Recognition of an Actinomycetota single-stranded DNA-binding protein by a minibinder

A phenylalanine on a strand of the target, the single-stranded DNA-binding protein from Actinomycetota, was the landmark of this site. Near it lay a leucine, a proline-bearing loop and a helix rich in glutamate. No binding measurements entered this account, and every structure and effect was predicted.

Target sequence: MAGDTTITIVGNLTADPELRFTPSGAAVANFTVASTPRIYDRQTGEWKDGEALFLRCNIWREAAENVAESLTRGARVIVSGRLKQRSFETREGEKRTVIEVEVDEIGPSLRYATAKVNKASRSGGFGSGSRPAPAQTSSASGDDPWGSAPASGSFGGGDDEPPF

Starting minibinder of 77 residues: QLTIDLRGRRLTYDGEEVELRYDPANNGMFYFDMREPGSDRLRKIYIDPLGMTPEEVDRLAVAIARYLRRRARRRQQ

Structure prediction before any mutation:
Amino acid sequence: MAGDTTITIVGNLTADPELRFTPSGAAVANFTVASTPRIYDRQTGEWKDGEALFLRCNIWREAAENVAESLTRGARVIVSGRLKQRSFETREGEKRTVIEVEVDEIGPSLRYATAKVNKASRSGGFGSGSRPAPAQTSSASGDDPWGSAPASGSFGGGDDEPPF
Amino acid sequence: QLTIDLRGRRLTYDGEEVELRYDPANNGMFYFDMREPGSDRLRKIYIDPLGMTPEEVDRLAVAIARYLRRRARRRQQ
């Protein structure tokens, strides 16, 4: 909604993402990102760790499943999302306020690692939705924009920009 | 086909049955173990058993079955 506070954080997972399914059948993955800044200590002339920032993150649906299958404790990640504050009462009647990130995008940081990316299957594919994924239907003028990409001077009347 | 028996703490998928275990440290949720590909390691998949209607249990079963089918297709590639 308008007024959302967006955040981008880079850090490490403190534990494996927890995958669960809600009563409505939606998948959600919960995880915590620890971001530890490096600060310069002028007295020693050395860089040292500052206080870690811990942010609880939630990601929903297919992306939750992808996170659970792709990322493990200690993985360095880049997270973009929206900050949400949630308040509740404990059993003792104390009010508690927590700040969480509703994740819009997440990926592994490649600063210290490599990654192999596998295309995920489409969700909800009853029938036709589960079959055509390998051929990619985002072709410019038909079915296969990359299998027969035209030379620069051969643009027909059906020119479209490739999907990126 | 996936079925969930919350009272009996059982989940059945394609004729294989697994136990739904209780995790009191994680909000009293149930979970089952699923084998990681090419490994002896297990991953826990959580469900929240409280307050579910039969219709919600059915939706949950469909959602988990969909996830397991997509995961299986990835391994065959």
């Amino acid at each position: 909604m308008a007024g959302d506070t967006t955040i981008t954080i880079v850090g490490n997972l403190t534990a494996d993402p927890e995958l669960r399914f809600t009563p409505s059948g939606a998948a959600v993955a919960n995880f915590t990102v620890a971001s530890t800044p490096r600060i310069y200590d002028r007295q020693t002339g050395e860089w040292k760790d500052g206080e870690a920032l811990f942010l609880r993150c939630n990601i929903w649906r297919e992306a939750a499943e992808n996170v659970a299958e792709s990322l493990t404790r200690g993985a360095r990640v880049i997270v973009s999302g929206r900050l949400k504050q949630r308040s509740f009462e404990t059993r003792e009647g104390e009010k508690r306020t927590v700040i969480e990130v509703e994740v819009d995008e997440i990926g592994p940081s490649l600063r210290y690692a490599t990654a192999k990316v596998n295309k995920a299957s489409r969700s909800g594919g009853f029938g036709s939705g589960s079959r055509p994924a390998p051929a990619q239907t985002s072709s410019a003028s038909g079915d296969d924009p990359w299998g027969s990409a035209p030379a620069s001077g051969s643009f027909g009347g059906g020119d479209d920009e490739p999907p990126f | 086909q996936l079925t969930i028996d919350l009272r009996g703490r059982r989940l059945t998928y394609d004729g294989e049955e697994v136990e739904l275990r209780y995790d009191p440290a994680n909000n009293g949720m149930f979970y089952f173990d699923m084998r990681e590909p090419g490994s002896d390691r297990l991953r826990k998949i959580y469900i929240d058993p409280l307050g579910m209607t039969p219709e919600e249990v059915d939706r949950l079963a469909v959602a988990i079955a969909r996830y397991l089918r997509r995961r299986a297709r990835r391994r065959q590639q």

At the start, binder Y46 paired its backbone with target L19 and F21, while binder I45 and the helix residues L60, A63, I64 and Y67 surrounded the F21 ring. Binder R70 and R71 formed salt bridges with target E65 and E69, respectively. Each variant was made by substitution in the best binder so far, the incumbent.

The R43L/Y46H/R66L/R70D substitutions compromised predicted affinity. The binder took a different pose, although H46 kept the strand pairing. Position 43 lost its hydrogen bond to the backbone of target A68, position 66 left target S123, and position 70 lost its salt bridge. Aspartate there was probably ill suited to the acidic target E65, though its effect was not isolated.

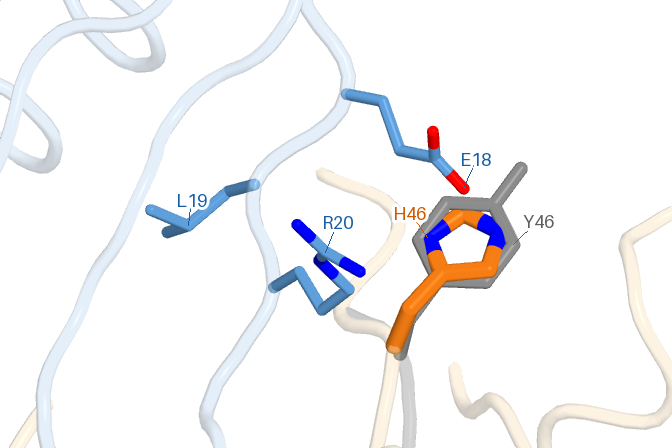
Y46H beside target E18, L19 and R20, with the old binder laid onto the new pose, the old side chain gray, the new one orange and target residues blue. Throughout, dashed lines are the polar contacts of just the one model drawn; the discussion ignores those that don't recur across predictions.

With M52F applied, binding was predicted to be reduced. The new ring lay against target P23, as the loop methionine had, but the pose shifted, bringing binder D48 to target R20 and binder R59 to target S24. These added contacts did not explain the loss; perhaps a rigid ring fitted less easily than a flexible chain.

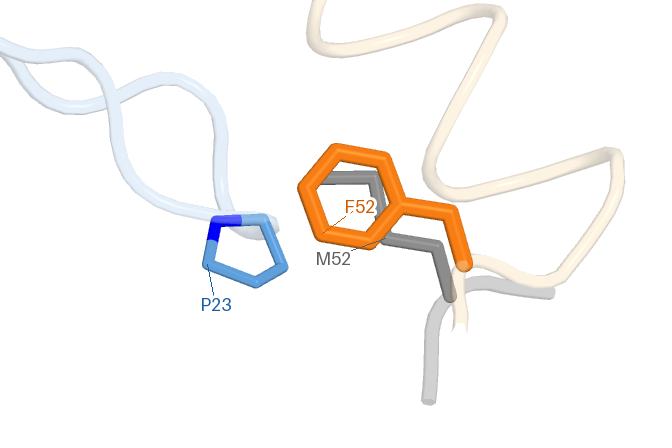
M52F beside target P23, with the old binder laid onto the new pose.

For modelled binding, G28N/P37I/G38Y/R74L was beneficial, and the variant became the incumbent. Late in the binder helix, R74 had only grazed target E69, N118 and S121, whereas leucine settled against target A120, a reasonable nonpolar match. In the adjusted pose, binder R41 met target T72, and binder Q77 hydrogen-bonded to the backbone of target K119. Strand position 28 and loop positions 37 and 38 made no lasting contact, but could have helped indirectly.

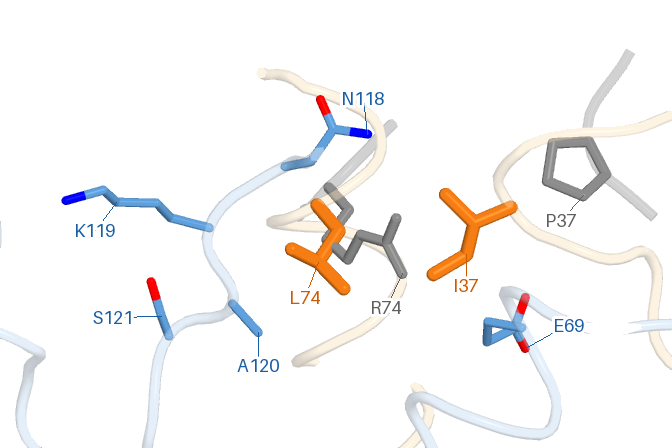
R74L and P37I with target E69, N118, K119, A120 and S121.

The computed affinity of the I37L/A63L/Q77S variant came out far behind the incumbent's. Helix residue A63 had touched target F21 and G25, but leucine retained only G25, suggesting too little room beside the ring. At the binder terminus, S77 lost the hydrogen bond to target K119. Position 37 remained out of contact.

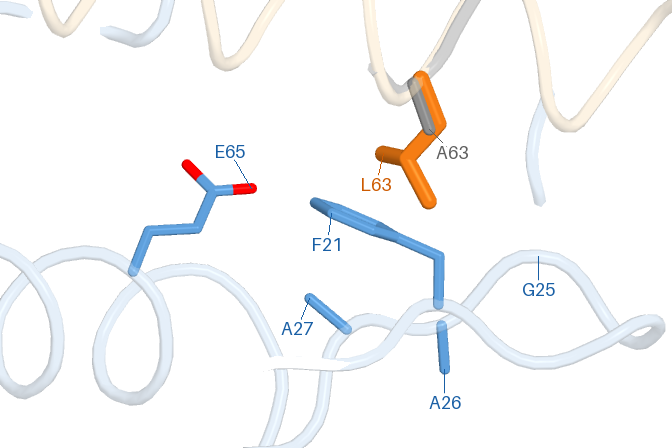
A63L near target F21, G25, A26 and A27, with the old binder laid onto the new pose.

Predicted binding under R9L/E36Y/P49A/M52R was severely impaired, and no reliable complex emerged. Of the replaced residues, only M52 had contacted the target, at P23. A charge beside that nonpolar ring, or a loop loosened by losing binder P49, might have been responsible.

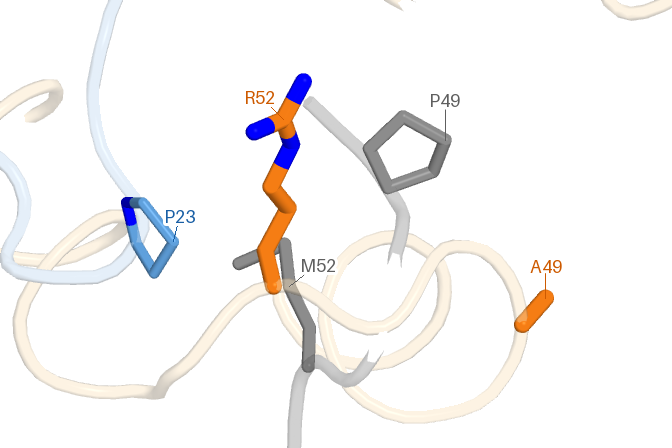
M52R and P49A near target P23, with the variant laid onto the earlier pose.

The Y38H/R43K/I45L/Q77I substitutions greatly compromised expected affinity. On the pairing strand, L45 reached target L19 as well as F21, while position 43 lost a faint contact with target D16. Loop position 38 still had no partner. Binder I77 gave up the hydrogen bond to target K119, which its side chain could not supply, but these modest changes did not clearly explain so large a decline.

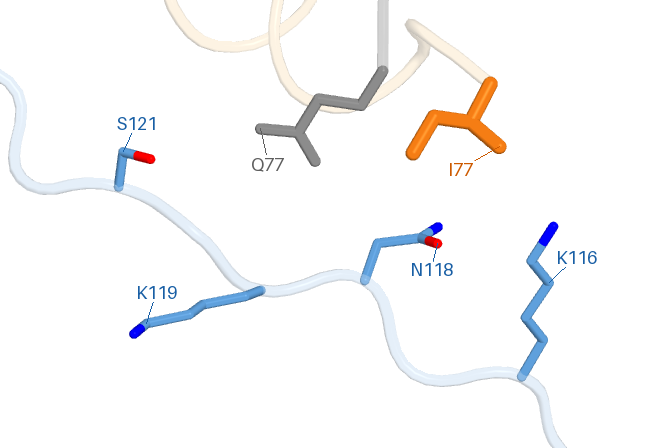
Q77I with target K116, N118, K119 and S121.

With E36Y/I45V/A63G applied, modelled binding was enhanced, and all three substitutions were carried forward. Binder V45 lay against target L19 and F21, where the incumbent's isoleucine had met only F21, and binder G63 merely brushed target F21 and G25. Smaller residues may have let the binder settle better around the ring. Binder Y36 made no persistent contact, and the contacts of binder R41 and Q77 disappeared, so the terminal hydrogen bond seemed dispensable here.

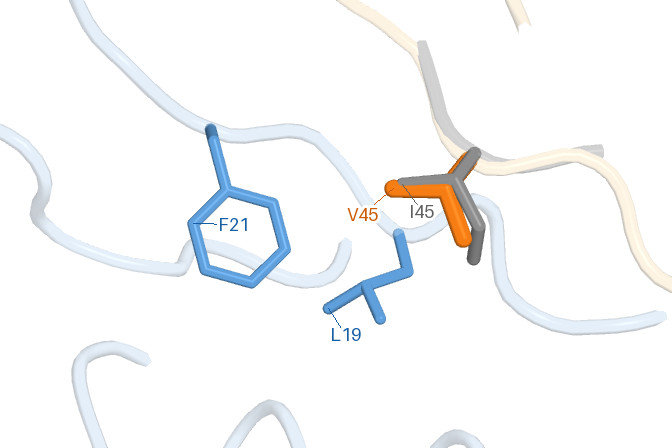
I45V beside target L19 and F21, with the old binder laid onto the new pose.

For predicted binding, N27E/Y46L/R71I was highly detrimental, leaving no dependable pose. Binder Y46 had rested on target E18 and R20, binder R71 had paired with target E69, and loop residue N27 had touched target S154. Leucine could still offer backbone hydrogen bonds, so the likelier costs were the missing aromatic surface and a more negative binder facing an acidic site.

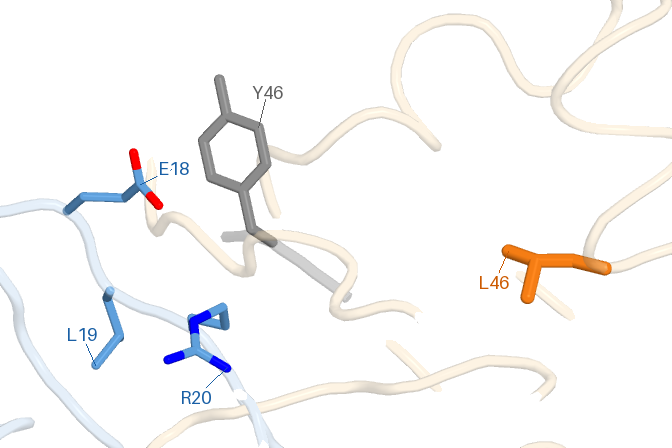
Y46L with target E18, L19 and R20, the variant laid onto the earlier pose.

Set against the incumbent, the N27P/E56A/R75A variant came out behind in computed affinity. Helix position 56 still touched target P23, but position 27 left target S154 and position 75 lost a salt bridge with target E69. Binder L74 also parted from target A120. A new hydrogen bond from binder R59 to the backbone of target P23 apparently did not compensate.

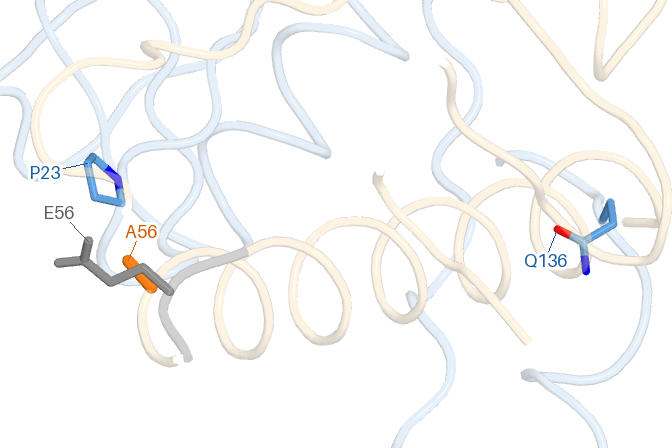
E56A with target P23 and Q136.

Binding under L50G was predicted to improve, giving a new incumbent. The loop leucine had made no stable contact, and glycine only skimmed target P23. Nearby, however, binder D48 gained a backbone hydrogen bond with target F21 and contact with P23, which binder M52 released, and binder L60 reached target T22. Glycine's backbone freedom probably allowed the strand pairing to extend.

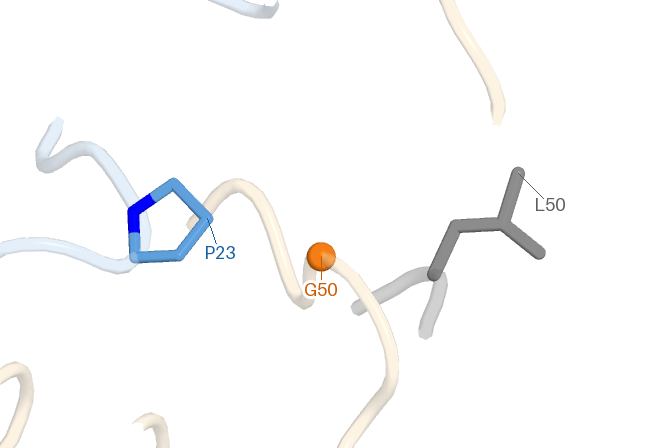
L50G beside target P23, with the old binder laid onto the new pose.

The N27P/E56A/L60I substitutions compromised modelled affinity. Binder I60 kept target T22 and P23 but lost F21, binder A56 stayed on P23, and position 27 lost glancing contacts with target P150 and A151. N27P and E56A had now appeared together in two declines, which cast suspicion on the pair without separating them.

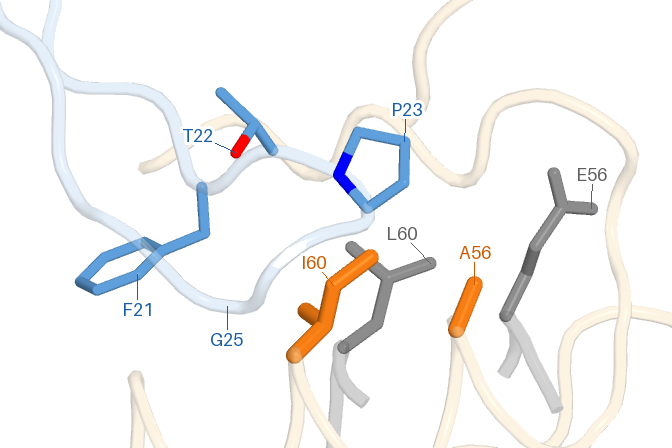
L60I and E56A with target F21, T22, P23 and G25.

With L68R applied, expected binding was sharply reduced. Neither residue at this helix position held the target, yet binder D48 lost target P23 and binder L60 lost target T22 and P23, while binder M52 returned to P23. The charge may have disturbed the binder's own hydrophobic packing, and through it the interface.

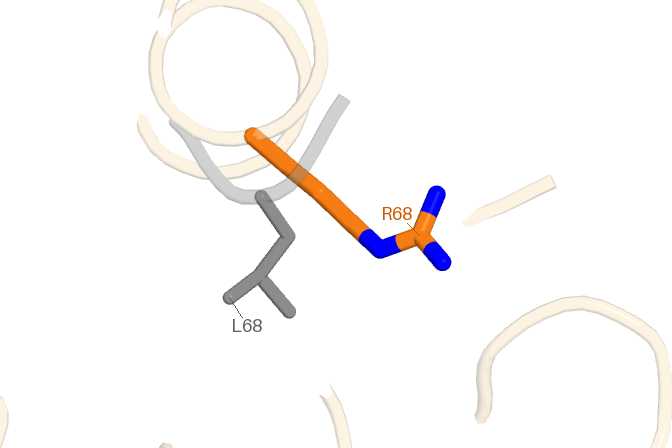
L68R, with no target residue close enough to be drawn.

For computed binding, R43G/V45A/L60G/R70Q was strongly detrimental, and no credible pose was found. Binder R43 had been out of contact, but V45 and L60 had both covered target F21, and binder R70 had engaged target E62, E65 and N66. Stripping nonpolar surface and a salt bridge together probably weakened both regions, and the glycines may also have destabilized the fold.

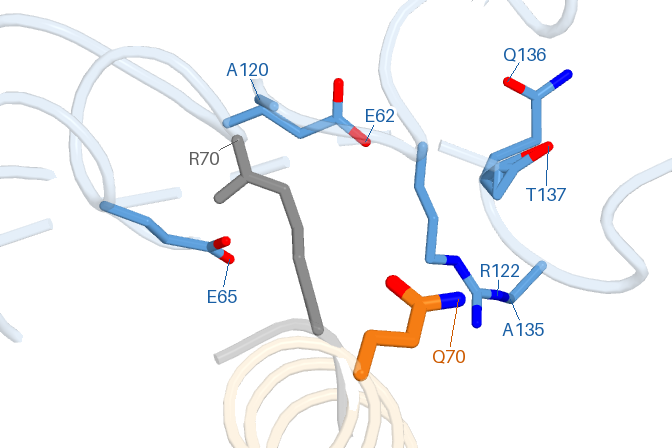
R70Q near target E62 and E65, with the variant laid onto the earlier pose.

The predicted affinity of the D33E/D58R/L60I/R75A variant came out ahead, and it replaced the incumbent. Strand residue E33 grazed target W146, binder I60 again gave up target F21, and helix positions 58 and 75 had no partner before or after. As the pose moved, binder Y36 met target E69 and T72, and binder I37 formed a backbone hydrogen bond with E69, while binder Y67 and R71 relinquished some contact with that glutamate. The loop's engagement plausibly supplied the gain. L60I and R75A had each appeared in a poorer variant, but with different companions, and this time R75 had no salt bridge to lose.

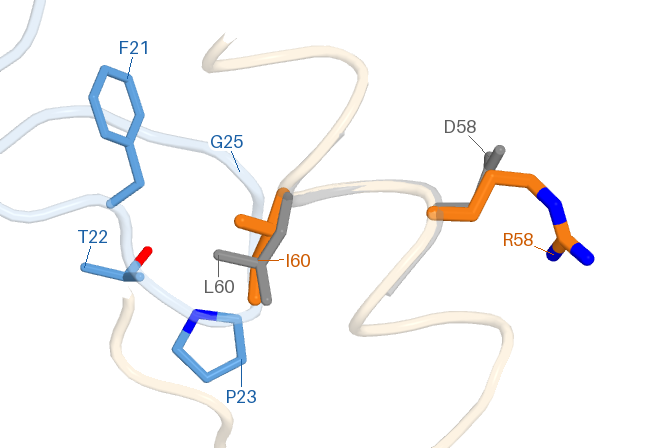
L60I and D58R with target F21, T22, P23 and G25, the old binder laid onto the new pose.

Modelled binding under E33D/Y67L/Q76Y/Q77R was greatly impaired, with no trustworthy pose. Binder Y67 had spanned target L19, F21 and E65, a reach that leucine probably could not match. Binder Q77 had bonded to target K119 again, while E33 and Q76 had made only marginal contacts; any of these changes could have contributed.

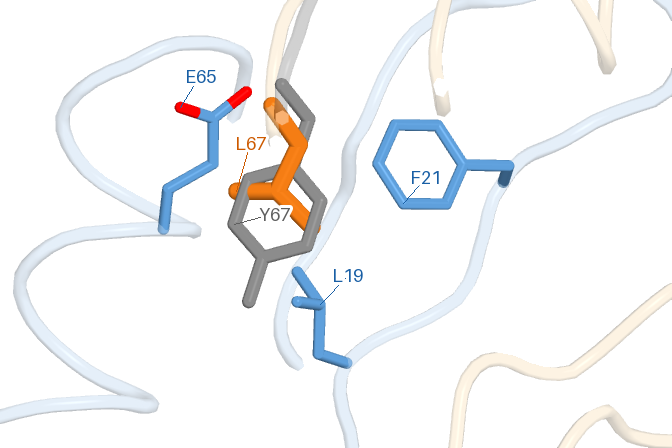
Y67L with target L19, F21 and E65, the variant laid onto the earlier pose.

The V18L/Y36V/I47G/R73Q substitutions severely compromised predicted affinity, and the binder could not be placed reliably. Strand residue V18 had touched target W146, and binder Y36 had covered target E69 and T72, whereas I47 and R73 had scarcely met the target. Losing the loop's aromatic ring and putting glycine within the pairing strand were both plausible causes.

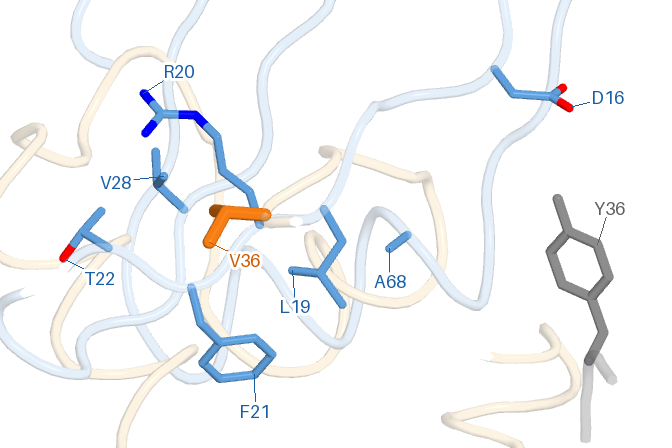
Y36V with target D16, L19, F21 and A68 among the residues drawn, the variant laid onto the earlier pose.

The best design carried G28N/D33E/E36Y/P37I/G38Y/I45V/L50G/D58R/L60I/A63G/R74L/R75A. It was predicted to bind far better than the starting design, through a confidently modelled interface.

Final sequence: QLTIDLRGRRLTYDGEEVELRYDPANNNMFYFEMRYIYSDRLRKVYIDPGGMTPEEVRRIAVGIARYLRRRARLAQQ

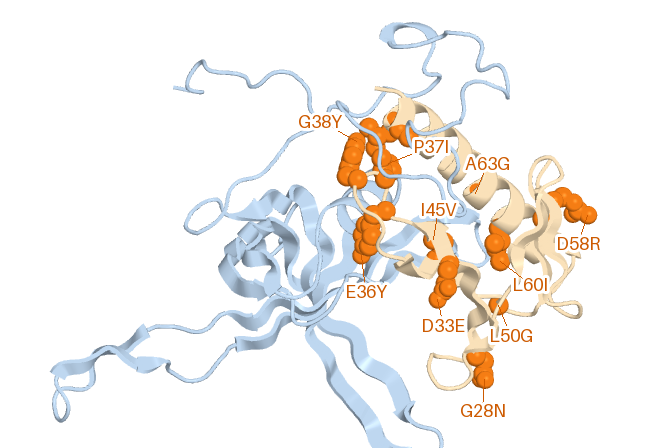
The final complex, with the target pale blue, the binder pale orange and side chains that differ from the start as orange spheres.

The predictions favored a binder that paired with the target's L19 to F21 strand through Y46 and D48, with glycine at loop position 50. Around target F21 they favored nonpolar V45 and I64, aromatic Y67 and a very small residue at 63, with an aliphatic residue at 60 against target T22 and P23. Target E65 was met by binder arginines 66 and 70, and target E69 by arginines 43 and 71 and the loop bearing Y36 and I37. Binder Y13, V18, F32 and L68 gave target W146 a hydrophobic surface. Single substitutions argued against phenylalanine at 52 and arginine at 68. Combined substitutions argued, less certainly, against bulk at 63, acid at 70, glycine at 47 or 60, and loss of the tyrosines at 36, 46 and 67.